The starting design was a 117-residue nanobody directed at a nucleotidyltransferase domain-containing protein from Chloroflexota. It sat against a helix and its neighbouring strands and loops, using its framework as well as all three CDRs. Every structure and binding effect described here was computed, and only experiments could confirm them.

Target sequence: MMAQAVVSSTPQKDLQQAVQILKDAGCSAVYLFGSQAKGNAHDQSDIDLAIQGCPEGRFFHLVGQLYMELDTRIDLVDLDNQGDPFVRRLIASGELVPIV

Starting nanobody, numbered sequentially rather than by an antibody scheme: EVQLVESGGGLVQPGGSLRLSCAASGGTISNYYMGWFRQAPGKEREFVAAINTGSGSTAYADSVKGRFTISADNSKNTAYLQMNSLKPEDTAVYYCAKSRSGRRIDWGQGTLVTVSS

Here is the predicted structure of the unmutated complex.
């Protein structure tokens, strides 16, 4: 039986690397949402990730790191910024899928 | 619709100082992340500094810690980057960035900083 652990397209390899970068930075939770979470992803779809519990002030650093190290565009949402109406709606939507 | 306009770039000798400004219009910087990135010739755009305009928390790339200071004045709708002890490797086009968490980043047009003896 062929191992299914990693037959990755570039977006799936970038997702795994993005999650590792985010965990190494100290984020306590990472979630997938958007088209990837719903199984509707196209080859050119961005990967939508939401993070929680990351050290304050690290958001742009993480955006820059993901931008530089990955080929796939990552849209990163900081769930701790709950003054943002988009964040509140995303949390309420039930669309967040835990990754780790 | 949000426009970010950088200013304050120029030619400076090593060891010198510059202060960059990023004036925002068409939207507020309050409760946004504001940041600076830079791109040297032939290199990828890299993170420099960021501030949460609500909390005041800041972050810096290791290469600029202790030399650069990011700040924001919400009443003037402007973010700043104070650059001290400039080195030739700081030569780059500096871009102001604005992001609500997880939304697309709004970019300025850039301001050139040249550090040369």
């Amino acid at each position: 039986m062929m191992a299914q652990a990693v037959v990755s397209s570039t977006p799936q390899k970038d997702l795994q690397q993005a999650v590792q970068i985010l965990k190494d930075a100290g984020c306590s939770a990472v979630y997938l949402f958007g088209s990837q979470a719903k199984g509707n992803a196209h080859d050119q779809s961005d990967i939508d990730l939401a993070i929680q519990g990351c050290p304050e002030g690290r958001f742009f650093h993480l955006v820059g790191q993901l931008y530089m190290e990955l080929d796939t565009r990552i849209d990163l949402v900081d769930l701790d910024n709950q003054g943002d109406p988009f964040v509140r709606r995303l949390i309420a939507s039930g669309e967040l899928v835990p990754i780790v | 619709e949000v426009q970010l306009v950088e200013s304050g770039g120029g030619l400076v000798q090593p060891g010198g100082s510059l202060r960059l400004s990023c004036a925002a219009s068409g939207g507020t910087i309050s409760n946004y992340y504001m940041g600076w990135f830079r791109q040297a010739p032939g290199k990828e755009r890299e993170f420099v500094a960021a501030i949460n305009t609500g909390s005041g928390s800041t972050a810096y790339a290791d290469s600029v810690k202790g030399r650069f200071t990011i700040s924001a004045d919400n009443s003037k709708n402007t973010a700043y980057l104070q650059m001290n002890s400039l080195k030739p490797e700081d030569t780059a086009v500096y871009y102001c960035a604005k992001s609500r968490s997880g939304r697309r980043i709004d970019w300025g047009q850039g301001t050139l900083v040249t550090v040369s003896s």

The binder's Tyr33, Phe37, Phe47, Ala50, Ala97, Ser99 and Ile105 surrounded the target's Phe60. Tyr33 also hydrogen-bonded to target Asp78, while CDR2 met target Glu56 and CDR3 reached target Phe86.

The first round gave reason to expect that Arg104Lys made binding neither stronger nor weaker. The CDR3 arginine had sat near the target's like-charged Arg73, whereas lysine just grazed target Asp75. The mutation kept the positive charge, added little contact and was not retained.

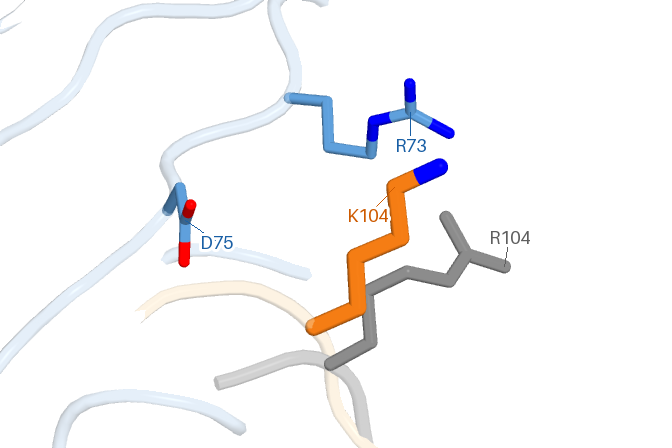
Arg104Lys near target Arg73 and Asp75, with the old side chain gray, the new one orange and target residues blue. Only one of the repeated predictions is pictured each time, with dashes for its possible hydrogen bonds; the text follows the consensus of the predictions, so the two can differ.

Gly35Ser+Gly102Phe, in round two, was likely a setback. Gly35 in CDR1 had brushed target Phe60, and Gly102 in CDR3 the target strand from Leu76 to Asp78. The variant could not be placed reliably. Either glycine may have provided room or backbone freedom that a side chain would take away.

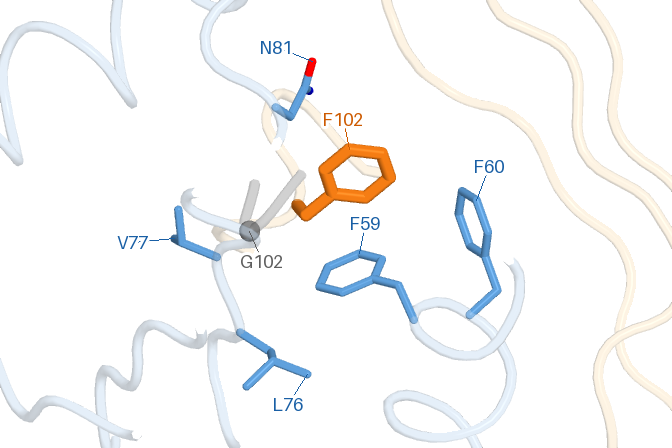
Gly102Phe with target Phe59, Phe60, Leu76, Val77 and Asn81.

According to the structural model, round three's Ser99Phe+Arg103Ile decreased binding. These CDR3 residues had rested against target Phe60 and Phe86, respectively, and no dependable complex emerged without them. Hydrophobic replacements can suit aromatic partners, but a ring may have been too large for the serine's space.

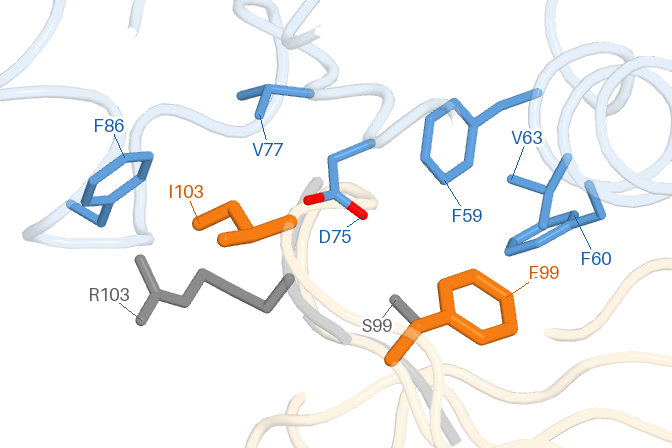
Ser99Phe+Arg103Ile with target Phe59, Phe60, Asp75 and Phe86.

With Ala97Tyr+Ser101Phe in place in round four, the modelled binder appeared to underperform the best design so far. In CDR3, Ala97 had touched target Phe60, while Ser101 had skimmed target Asp84 and Val87. The new binding position was uncertain, perhaps because two small residues had given way to bulky rings.

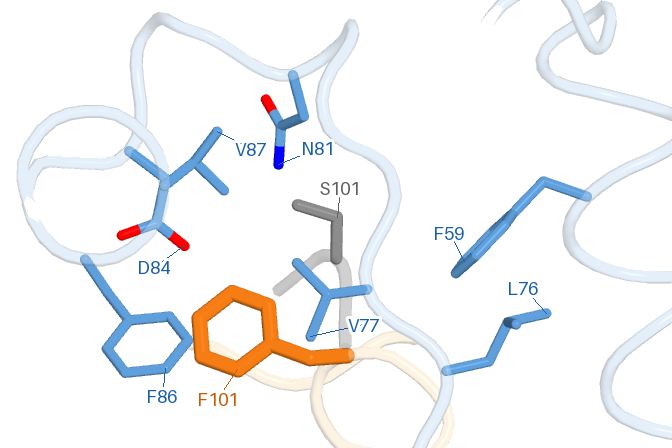
Ser101Phe with target Asn81, Asp84, Phe86 and Val87.

Round five tried Ala97Ser+Ser99Gly, and the expectation was weaker binding. Both original residues had lain against target Phe60, and the variant had no trustworthy fit. Serine added polarity beside the ring and glycine removed a side chain, so simply avoiding bulk here did not seem to be enough.

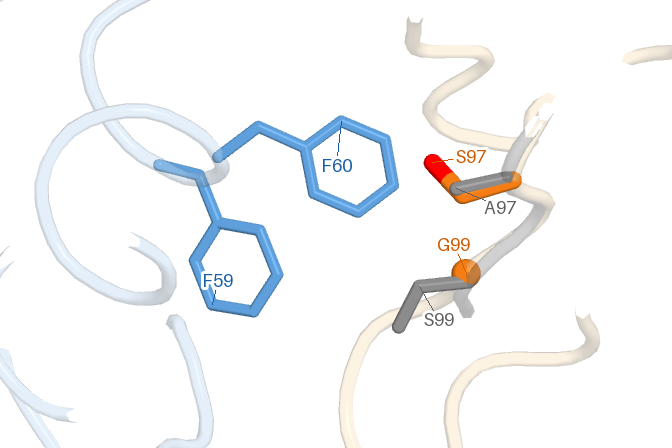
Ala97Ser+Ser99Gly, overlaid on the earlier pose, with target Phe59 and Phe60.

Ala50Asn+Ser57Asp, two CDR2 mutations in round six, was likely an improvement. Asn50 kept alanine's contact with target Phe60 and added hydrogen bonds to the backbone of target Gly57 and Phe60. Asp57 leaned on target Glu56 as serine had, but brought a like charge, and the binder's Ser55 lost its hydrogen bond to that glutamate. The new backbone bonds plausibly outweighed those costs, although neither mutation was tested alone. The pair was carried forward.

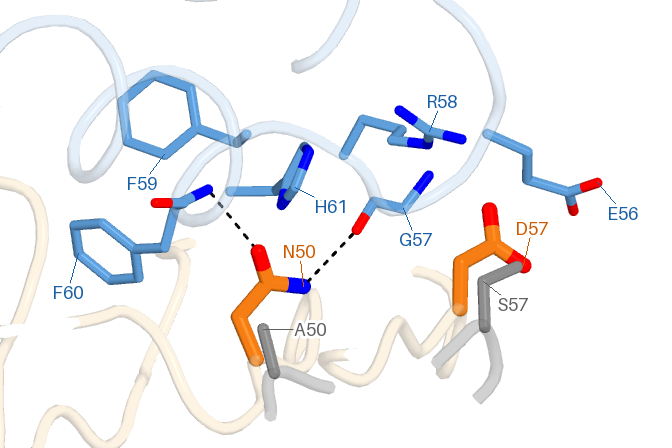
Ala50Asn+Ser57Asp with target Glu56, Gly57 and Phe60.

In round seven, the model indicated that Tyr33Phe+Asn52Thr reduced binding. In CDR1, phenylalanine kept tyrosine's packing against target Phe59 and Phe60 but, lacking the hydroxyl, lost the hydrogen bond to target Asp78. CDR2 position 52 merely traded a glancing contact with target Asn81 for others with Glu56 and Gly57. The missing bond was a reasonable suspect, though not an isolated one.

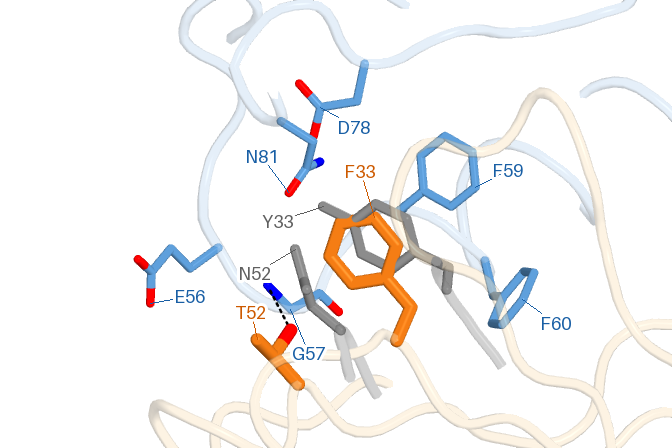
Tyr33Phe+Asn52Thr with target Phe59, Phe60, Asp78 and Asn81.

Carrying Ile105Glu in round eight, the binder was predicted to fall behind the best design so far. The CDR3 isoleucine had pressed against target Phe60, and the glutamate variant found no convincing position. Burying a carboxylate is costly, which suggested that this spot needed a nonpolar side chain.

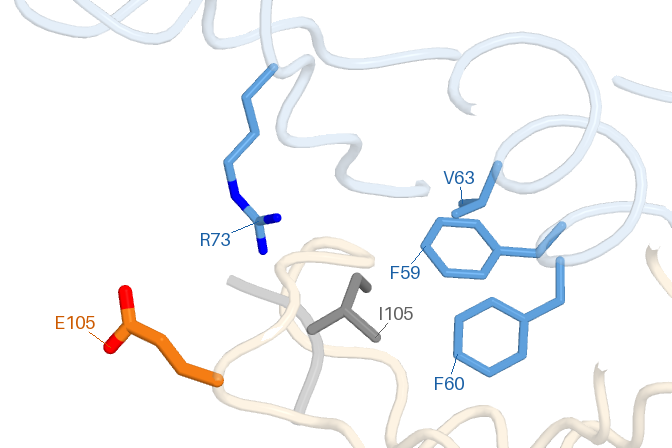
Ile105Glu, overlaid on the earlier pose, with target Phe60, Val63 and Arg73.

Round nine gave grounds to expect that Ser101Phe+Gly102Lys weakened binding. By then, the binder's Ser101 was hydrogen-bonded to target Asp84, and Gly102 lightly touched target Val77 and Phe86. The variant's placement was unreliable. Phenylalanine could not replace the serine's bond, and lysine may have crowded the loop.

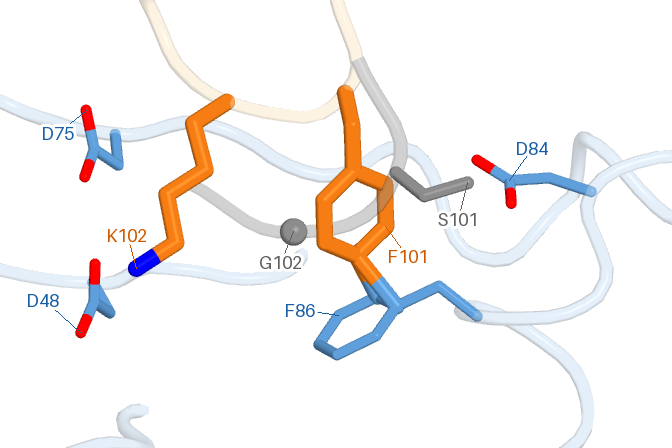
Ser101Phe+Gly102Lys with target Asp48, Asp75, Asp84 and Phe86.

Tyr32Thr+Thr58Leu, in round ten, was probably a step back. Tyr32 in CDR1 had rested on target Asp84, while Thr58 in CDR2 hardly reached target Gly57. No clear binding arrangement was predicted. Losing the tyrosine's broad surface could have mattered, but so could the leucine.

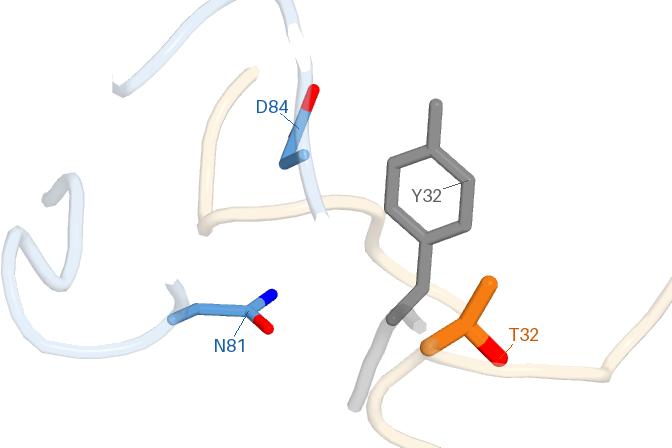
Tyr32Thr with target Asn81 and Asp84.

According to the model, Thr58Pro lowered binding in round eleven. Threonine's faint contact with target Gly57 gave way to no consistent contact at all. The binder's Asp57 also came off target Glu56, and its Asn31 off target Gly83. Proline restricts the backbone and may have shifted the loops.

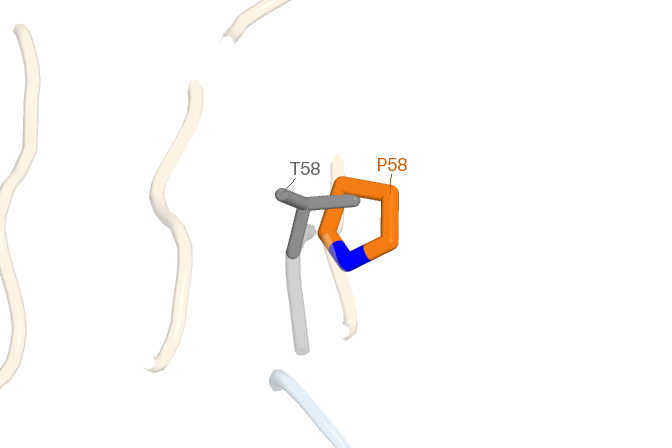
Thr58Pro, with no target residue close enough to be drawn.

With Arg103Gly+Arg104Gln in round twelve, the modelled binder appeared to outbind the best design so far. Arg103 had packed against target Asp48 and Asp75, forming a salt bridge with the former, whereas glycine only skirted target Asp75, Leu76 and Val77. Gln104 grazed Asp75 but no longer Arg73. These contacts did not explain the gain, though glycine may have let CDR3 settle against the strand. Both mutations were kept.

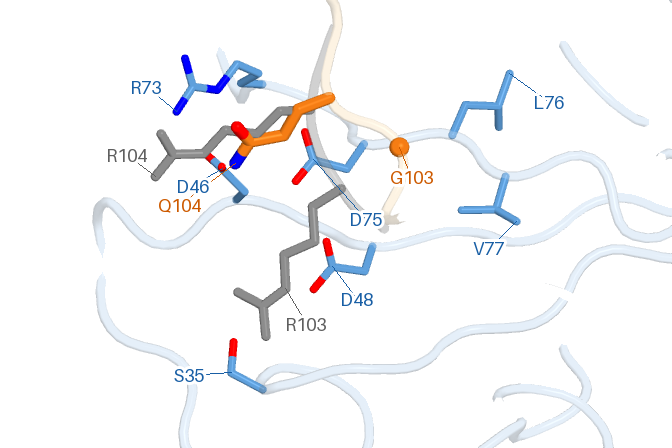
Arg103Gly+Arg104Gln with target Asp48, Arg73, Asp75, Leu76 and Val77.

For Ala59Leu+Gly103Asp in round thirteen, there was reason to expect weaker binding. In CDR2, leucine exchanged alanine's contact with target Gly57 for contacts with Arg58 and His61. Asp103 put a negative charge near target Asp48 and Asp75, where glycine had been neutral, and the binder's Ser101 left target Phe86. Repulsion was a plausible contributor.

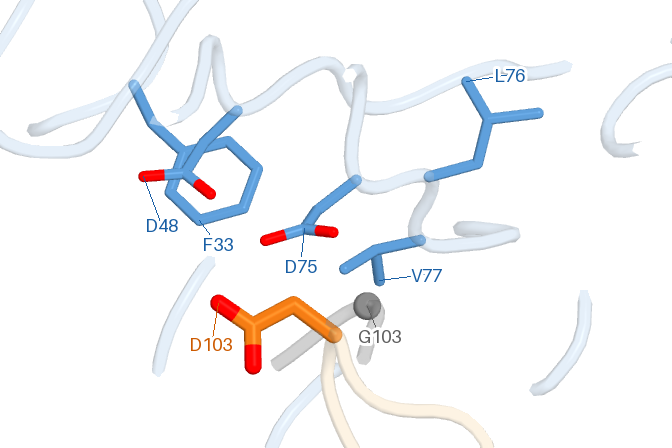
Gly103Asp with target Asp48, Asp75, Leu76 and Val77.

Ser101Arg+Gly103Pro, in round fourteen, was likely a setback. Arg101 lay against target Asp84 and Pro85 but lacked serine's hydrogen bond to Asp84. Pro103 packed more than glycine had, meeting target Phe33, Asp75, Val77 and Phe86. Backbone hydrogen bonds appeared elsewhere, but the binder's Asn31 lost its hold on target Asn81 and Gly83. The added packing seemed not to pay for the rearrangement.

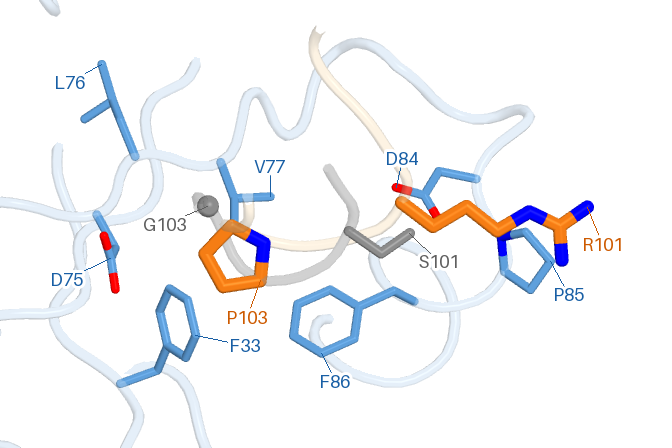
Ser101Arg+Gly103Pro with target Phe33, Asp75, Val77, Asp84, Pro85 and Phe86.

In round fifteen, the model suggested that Ala97Leu+Gly103Leu sharply decreased binding. The binder's Ala97 had fitted against target Phe60 and Gly103 had just reached the strand, but with two leucines no credible complex formed in the prediction. Either could have been too large for its place.

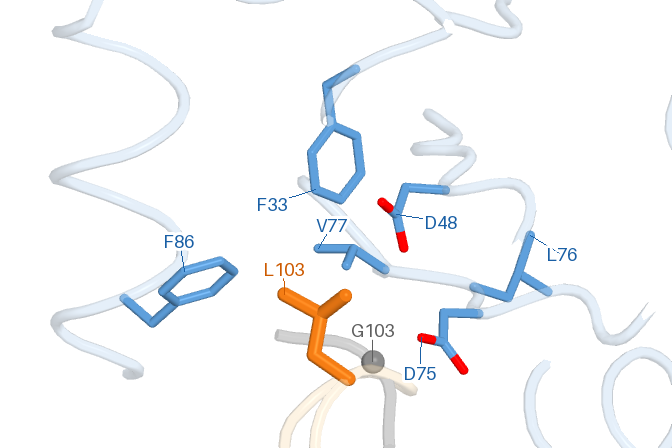
Gly103Leu with target Phe33, Asp48, Asp75, Val77 and Phe86.

With Tyr33Arg in round sixteen, the binder was predicted to fall far short of the best design so far. Tyrosine had combined packing on target Phe59 and Phe60 with a hydrogen bond to Asp78. Arginine could in principle pair with that aspartate, yet the variant had no reliable placement. Together with round seven, this suggested a need for both ring and hydroxyl.

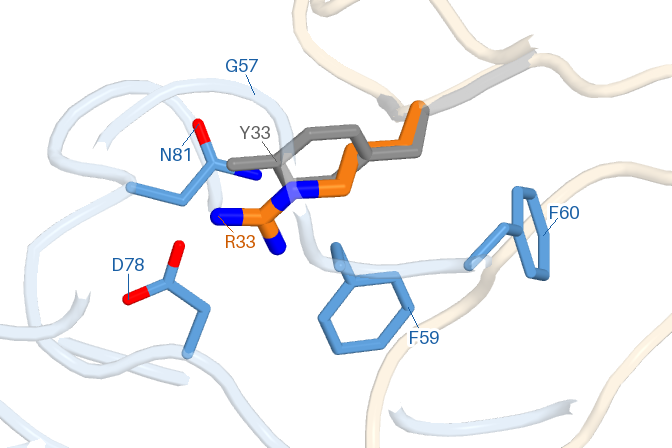
Tyr33Arg, overlaid on the earlier pose, with target Phe59, Phe60 and Asp78.

Round seventeen brought Asn50Trp+Gly102Asp, which was expected to make binding much weaker. The binder's Asn50 had hydrogen-bonded to the backbone of target Gly57 and Phe60, while Gly102 lay near target Asp48 and Asp75. The variant's position was left unresolved. Tryptophan probably could not preserve those bonds, and aspartate risked repulsion.

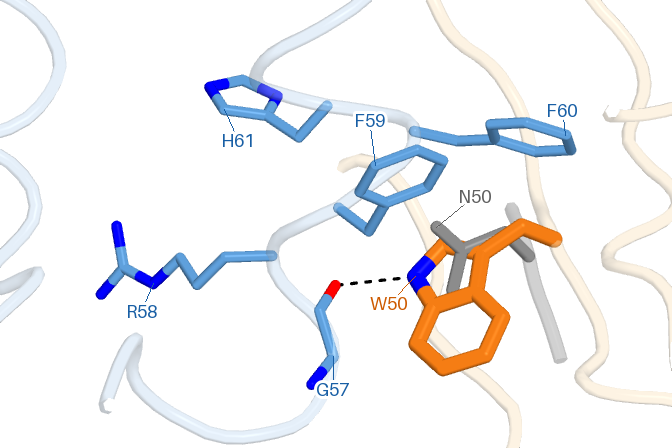
Asn50Trp with target Gly57, Phe59, Phe60 and His61.

Asn52Leu, in round eighteen, was likely a large improvement. Asparagine had scarcely touched target Asn81, whereas leucine packed against it. The binder's Asp57 moved away from the like-charged target Glu56, Ser99 regained contact with target Phe60, and framework Glu44 met target Met68. Leucine may have filled the space better and helped reseat the binder. It was kept.

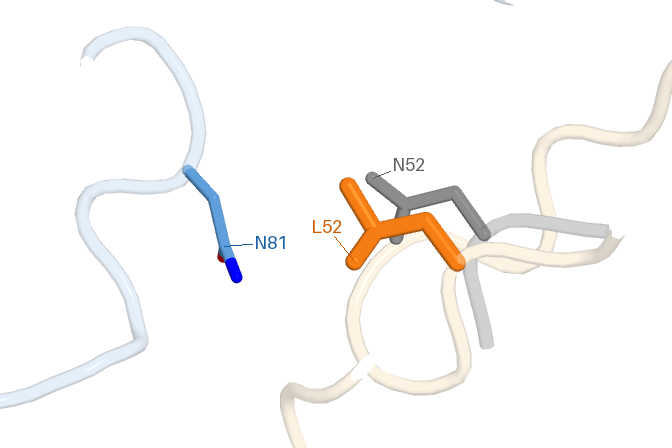
Asn52Leu with target Asn81.

The best design overall therefore carried Ala50Asn+Asn52Leu+Ser57Asp+Arg103Gly+Arg104Gln. It was predicted to bind far better than the start, with a confidently modelled interface. In that model, its Gly103 formed a backbone-to-backbone hydrogen bond with target Leu76, and its framework Asp62 formed a salt bridge with target Arg58.

Final sequence: EVQLVESGGGLVQPGGSLRLSCAASGGTISNYYMGWFRQAPGKEREFVANILTGSGDTAYADSVKGRFTISADNSKNTAYLQMNSLKPEDTAVYYCAKSRSGGQIDWGQGTLVTVSS

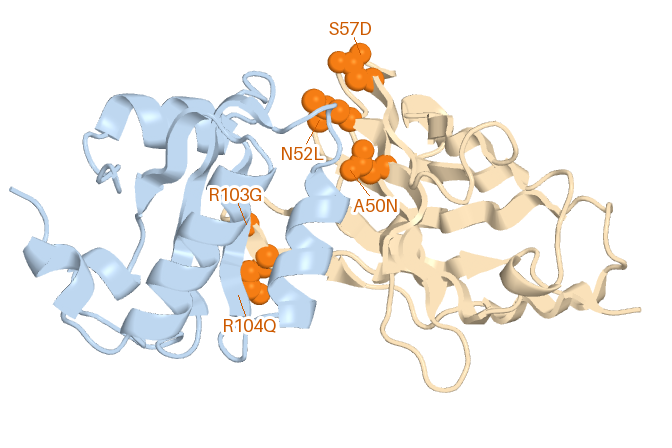
The whole final complex, with the target pale blue, the binder pale orange and side chains that differ from the start shown as orange spheres.

For this target, the predictions favor a close-fitting pocket around its Phe60, built from the binder's aromatic Tyr33, Phe37 and Phe47, small Ala97 and Ser99, and nonpolar Ile105. Around that core, they favor the Tyr33 hydroxyl for target Asp78, Asn50 for the target backbone, Leu52 against target Asn81 and Ser101 for target Asp84. Glycines at binder positions 102 and 103 appear to suit the target's strand, although the evidence for these and several other positions came from paired mutations. The predictions argue against bulk at binder positions 50, 97, 99 and 101, proline at 58, charge at 33 or 105, and acidic side chains facing the target's Asp48 and Asp75.